This case study follows a nanobody as single mutations were tried against a TPM domain-containing protein from Alcaligenaceae. Residues are numbered sequentially along each chain shown.

Target sequence: MAGNKLINSLGITQLSGVLIKRKYFNDRAVAELESYIRESETKHKAELVVAIETLPPSGQTLSQERALEVFGRLRVWDTPLNSGVLLYINLSVRTIEIIADRGIEVSNASWQSVCSGISTHFAQKQYMIGLKKGIEEITELLAENHMEDIENPEENRLSNKPHFL

Starting nanobody sequence: QVQLVESGGGLVQAGGSLRLSCAASGFDFSLSILGWYRQAPGKEREFVAAIIWSSGSTYYADSVKGRFTISRDNAKNTVYLQMNSLKPEDTAVYYCAVKERPPGGPSTLYDYWGQGTQVTVSS

Computed backbone of the complex, before any changes:
């Protein structure tokens, strides 16, 4: 039963992301993620956006280009202090990206460490554990940048809900 | 050196049109978001429109959607803002800006800003 290798790979990849979402990201899990994002924003002045995509990027779009597209689409750049941070995850191709706006003074090496930690958990199918720890690590990094003045969270410009694309 | 040079501003009557240009150089366009922002006297700078250079995807503030169009010319490294059906509340200094993602994985973006061009819409 040999099928076209490319077609089978794309089909399996699409199903994999959808199945992972259904199995590991039910309504309760999504509510927990939203709570982690909301709690994170009480500890710093940044605006954290979490985007989770279940389908592979269209065409031959590179993961880096797709993450920047999502950054634009979700208006992560649209903050008065240039303080938006995107955590982008594609479940089907298992990519993890962080893009922070200019107002965020965190090193690229620190972002890479967060992404590696999430990836390690994802390799063990620990999706929610990896995401929660990733959000906690991002929160610690953002709090260390002397963003100590906690603004009223209800005045955030960006959604506290994870975005499923 | 990064350079963003705006042009095309001026005085126009309400209902009229203007086309702004931003000639850009000195950064990696392939991982960049270029955009237009504006600042009216006494107000905070606000987003107007953005374009993802690599894909050409565009995004607009609600206040300008349907009236303004952002576009790019890859050969000239230039971004445009076509402004139609102008209103007095569109009066502002318009800034071209770029957010550049450095290569090599997760990163913080670099911002670069032009000096701005004045748009005045008379009633």

The site on the target combines a greasy floor with a charged rim. One helix contributes Q64, L68, E69, F71, G72 and R73; a strand contributes I98, I99 and A100, leading into D101 and R102; a second helix offers N108, W111, Q112 and C115. R75, W77 and N82 lie in loops. In the starting design, the nanobody's CDR3 ran along the strand, with backbone hydrogen bonds from S107 and L109, while CDR2 faced the first helix. Everything here, structures and outcomes alike, is a computed prediction of binding taken from a model's own judgement of the interface; nothing was measured.

Trial 1 made the mutation D111R near the end of CDR3. D111 lay against the target's R102, but also close to D101, a like charge. The mutation was predicted to be severely damaging, and the incumbent stayed. The model gave no reliable placement for R111, so its contacts cannot be read; a positive charge arriving beside R102 may be part of the trouble.

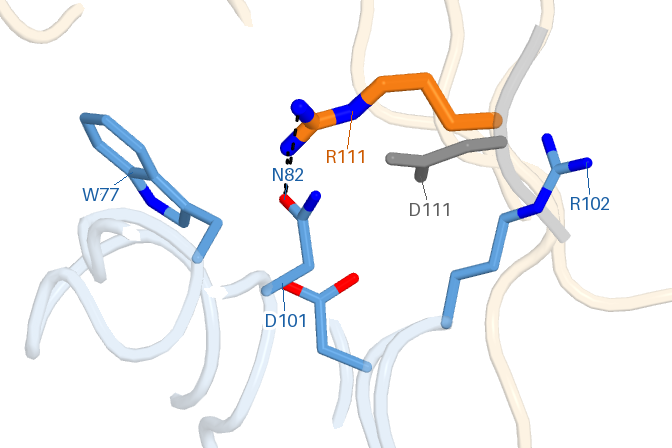
D111R in close-up, with the old side chain in gray, the new one in orange and the target's W77, N82, D101 and R102 in blue. These views use one predicted model apiece and draw its polar contacts as dashes; only those that persist from model to model count as bonds in the text.

Trial 2 turned to the middle of CDR3 with S107Y. S107 paired backbone to backbone with the target's I98 and A100. The mutation was predicted to be tolerated, scoring level with the incumbent, which was kept. Y107 held the pairing with A100, gained a backbone hydrogen bond to N108 and covered I98, N108, W111 and Q112. The pairing with I98 was lost, as was R101's contact with I99, which may have offset the added aromatic surface.

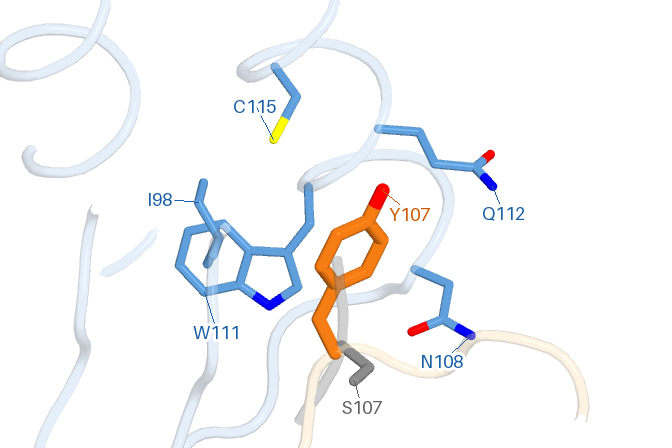
S107Y beside the target's I98, N108, W111, Q112 and C115.

Trial 3 tested K99R at the start of CDR3. K99 rested on W77, hydrogen-bonded to N82 and formed a salt bridge with D101. The mutant scored below the incumbent, which remained in place. No trustworthy position emerged for R99. Since arginine keeps the positive charge, charge alone was apparently not enough here; the bulkier side chain may fit less well.

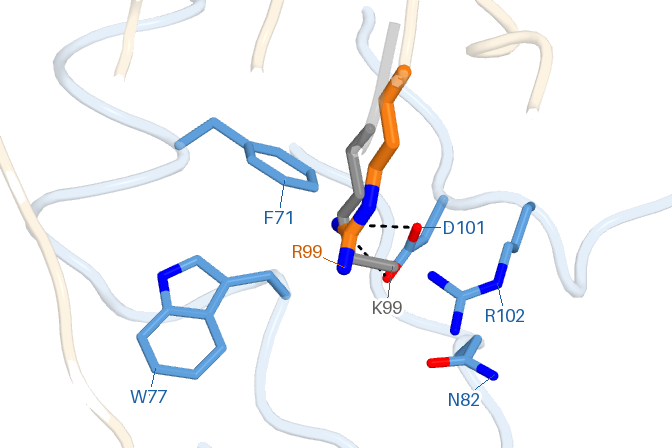
K99R near the target's F71, W77, N82, D101 and R102.

Trial 4 was R101H, also in CDR3. R101 touched Q64 and I99, hydrogen-bonded to the backbone of Q64 and formed a salt bridge with E97. The predicted effect was neutral, and the incumbent was retained. H101 still touched Q64 and I99 but made neither polar contact, which suggests that those contacts added little net benefit.

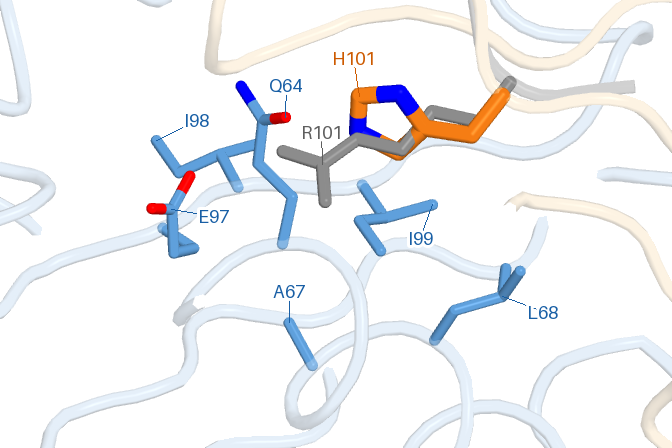
R101H among the target's Q64, A67, L68, E97, I98 and I99.

Trial 5 moved to CDR2 with Y59S. Y59 hydrogen-bonded to E69 and lay over G72 and R73. Despite the loss of a large aromatic side chain, the mutant scored about even with the incumbent, which stood. S59 touched W77 instead, and the tyrosine's contacts had seemingly been worth little overall.

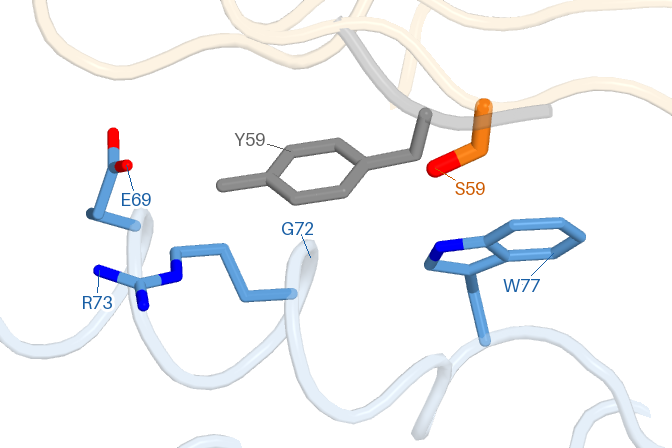
Y59S facing the target's E69, G72, R73 and W77.

Trial 6 put an acid at the same place: Y59D, again replacing the tyrosine that met E69, G72 and R73. It too was predicted to be tolerated without gain, so the incumbent did not change. D59 formed a salt bridge with R75, as opposite charges would favor, but I33 in CDR1 lost its contact with F71. The new charge pair perhaps only balanced what was given up.

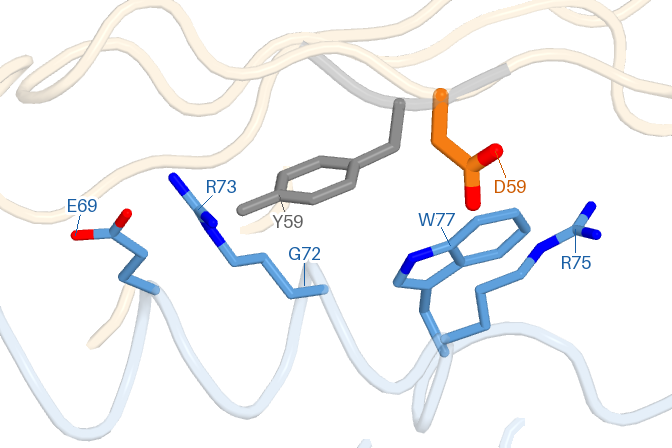
Y59D facing the target's E69, G72, R73, R75 and W77.

Trial 7 made S57Y, two positions earlier in CDR2, where S57 hydrogen-bonded to E69. This mutation was predicted to be advantageous, scoring plainly above the incumbent and replacing it. Y57 gave up the bond to E69 and lay against R73, while I33 lost its contact with F71. A broad aromatic ring beside the arginine's long side chain is a likely source of the gain.

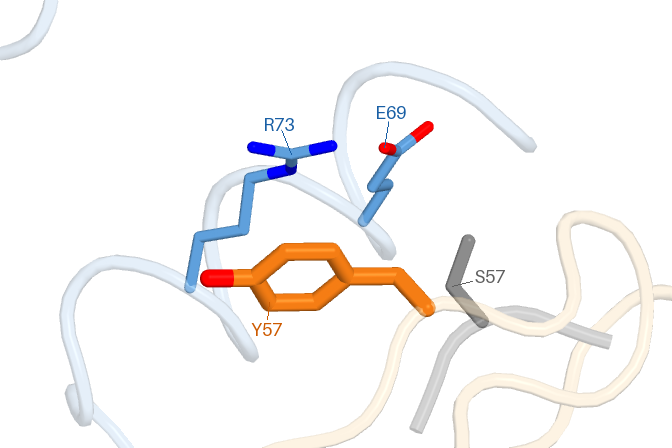
S57Y beside the target's E69 and R73.

Trial 8 returned to D111R, now with Y57 in place. D111 still sat against R102 and near D101. The mutant again scored far below the incumbent, which was kept. R111 once more had no dependable placement, and the same inference holds: positive charge near R102 appears unwelcome.

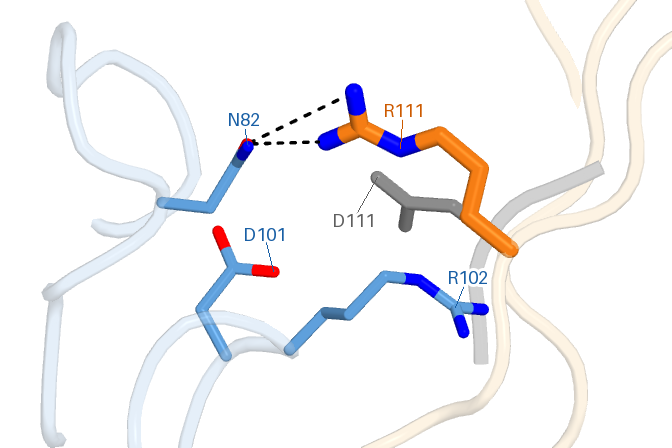
D111R, with Y57 already present, near the target's N82, D101 and R102.

Trial 9 was Y59I, made on the Y57 design, in which Y59 touched G72 and W77. It was predicted to be advantageous, by a clear margin, and became the new incumbent. I59 touched the same two residues, so the contact list does not explain the gain; a compact, nonpolar side chain may simply suit the neighborhood of W77 better.

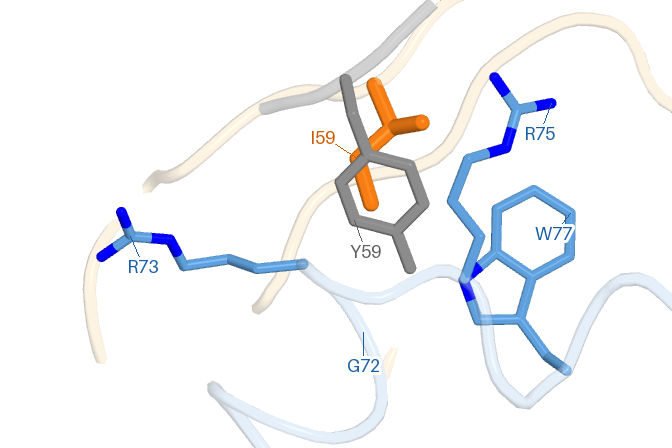
Y59I near the target's G72, R73, R75 and W77.

Trial 10 tried D111R on this newer background, where D111 kept its place by R102 and D101. The prediction was strongly damaging, and the incumbent survived. This time R111 could be placed, with a hydrogen bond to N82. Elsewhere, S55 bonded to E69 and P106 reached N108, but P106 left I98 and R101 lost contacts with Q64 and L68. The new bond evidently did not compensate for losing the acid beside R102.

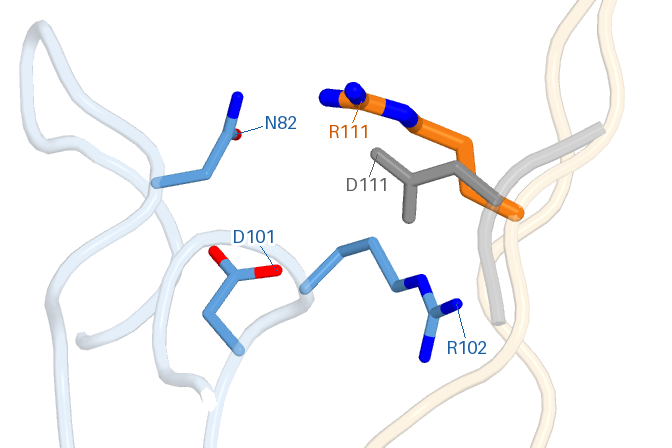
D111R, with Y57 and I59 already present, near the target's N82, D101 and R102.

Trial 11 repeated S107Y on the same incumbent, with S107 still paired to I98 and A100. Its predicted score was again about equal, and the incumbent stayed. Y107 covered I98, N108, W111 and Q112 as before, while R101 let go of Q64 and L68. Added aromatic contact may again have been offset by losses nearby.

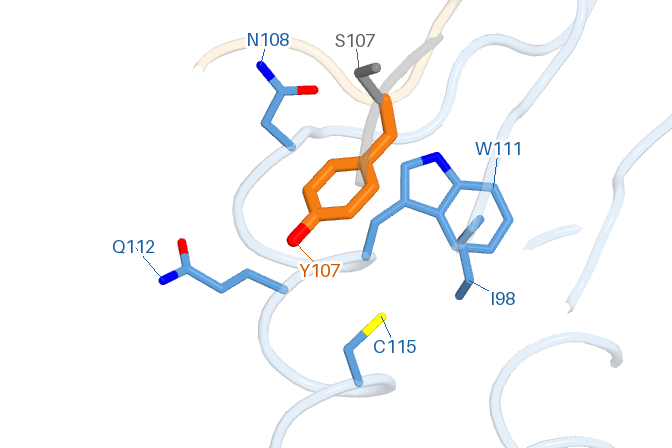
S107Y, with Y57 and I59 already present, beside the target's I98, N108, W111, Q112 and C115.

Trial 12 replaced the lysine that met W77, N82 and D101 with an aromatic residue: K99F. The mutant scored far below the incumbent, which was not replaced. F99 touched R102 but could form neither the salt bridge with D101 nor the hydrogen bond to N82, a probable reason for the drop.

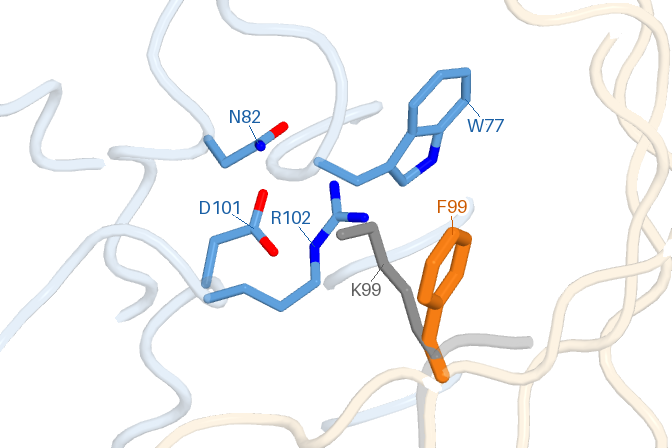
K99F near the target's W77, N82, D101 and R102.

Trial 13 was I52S in CDR2, where I52 lay against E69 and G72. It was predicted to be heavily damaging, leaving the incumbent unchanged. S52 made only faint contact with E69. The small polar side chain probably left nonpolar surface uncovered.

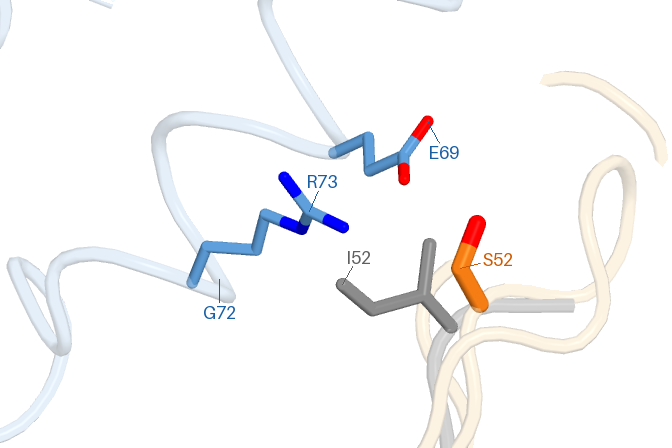
I52S facing the target's E69, G72 and R73.

Trial 14 came back to position 101 with R101L. In the incumbent, R101 touched Q64, L68 and I99, hydrogen-bonded to the backbone of Q64 and formed a salt bridge with E97. The mutant scored clearly above the incumbent and took its place. L101 kept all three packing contacts without the polar ones; nonpolar leucine probably suits L68 and I99 better. S55 also bonded to E69, and the backbones of P102 and G105 to Q64, though I59 lost G72.

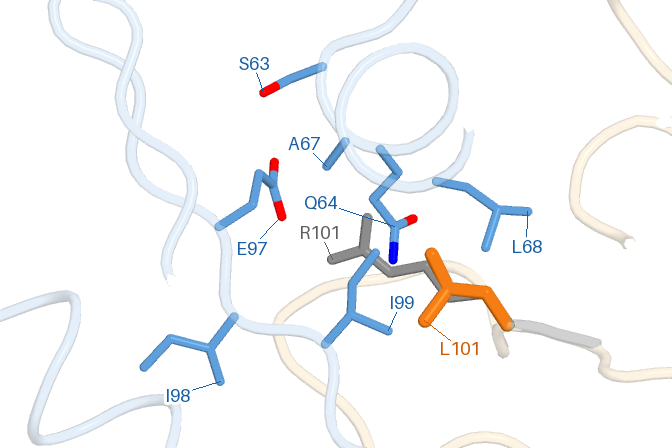
R101L among the target's S63, Q64, A67, L68, E97, I98 and I99.

Trial 15 made S32L in CDR1, where S32 only grazed L68. The mutant scored below the incumbent, which was kept. L32 touched L68 no more fully than serine had. I59 regained G72 and S55 lost its bond to E69, but these small shifts do not clearly explain the result.

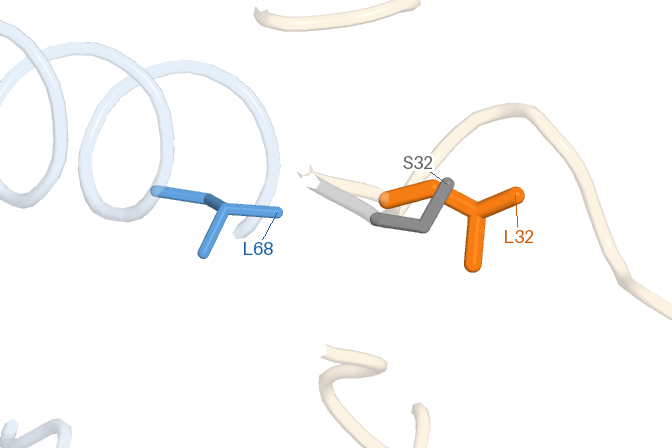
S32L beside the target's L68.

Trial 16 reversed the charge at position 99 with K99E, replacing the lysine held by W77, N82 and D101. It was predicted to be severely damaging, and the incumbent stood. The whole nanobody was modelled in a different pose, with E99 against I12 and T13. Repulsion between glutamate and D101 may have disfavored the original arrangement.

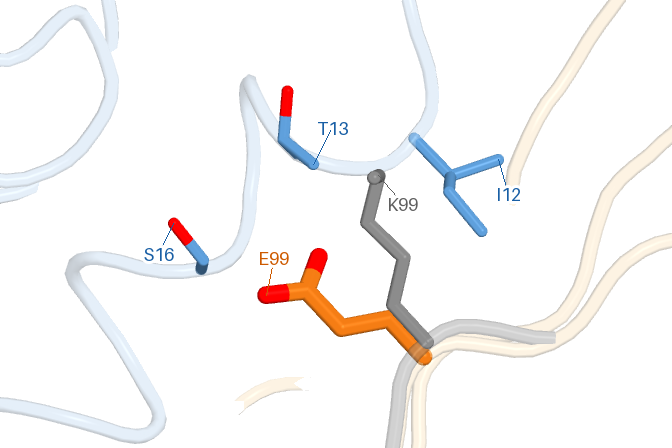
K99E near the target's I12, T13 and S16, with the old binder laid onto the new pose.

The best design overall therefore carried S57Y + Y59I + R101L, and was predicted to be far better than the starting nanobody.

Best nanobody sequence: QVQLVESGGGLVQAGGSLRLSCAASGFDFSLSILGWYRQAPGKEREFVAAIIWSSGYTIYADSVKGRFTISRDNAKNTVYLQMNSLKPEDTAVYYCAVKELPPGGPSTLYDYWGQGTQVTVSS

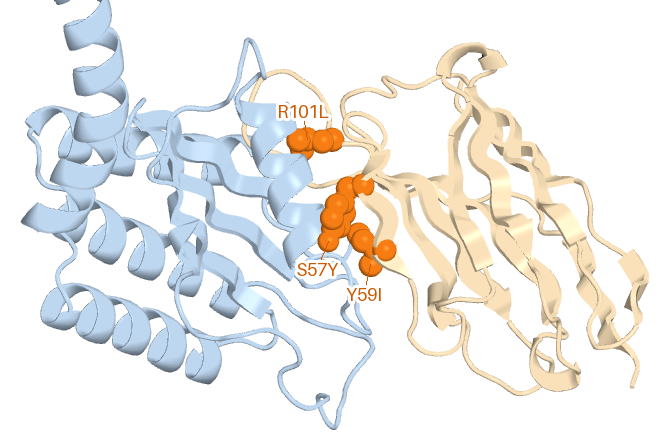
The whole complex, with the target in pale blue, the nanobody in pale orange and the side chains that differ from the start as orange spheres.

The predictions favor a binder that meets this target's charges selectively and covers its greasy surface with nonpolar side chains. Position 99 wants lysine, which reaches W77, N82 and D101 together; arginine, phenylalanine and glutamate all scored lower. Position 111 favors aspartate beside R102 over arginine, even though D101 is close by. Position 52 needs a nonpolar side chain such as isoleucine against E69 and G72, not serine. At 57, tyrosine against R73 outscored serine. At 59, isoleucine near W77 outscored tyrosine, while serine and aspartate, tried on an earlier background, merely matched it. At 101, leucine over Q64, L68 and I99 did better than arginine, and histidine brought no gain. Position 107 accepted serine or tyrosine equally, so extra aromatic bulk there is no clear route to improvement. The backbone pairing of S107 and L109 with the target's strand persisted in the best design, but no trial isolated its worth. What to avoid, on this evidence, is a positive charge at 111, the loss of lysine at 99, a small polar residue at 52 and, for reasons the contacts leave open, leucine at 32.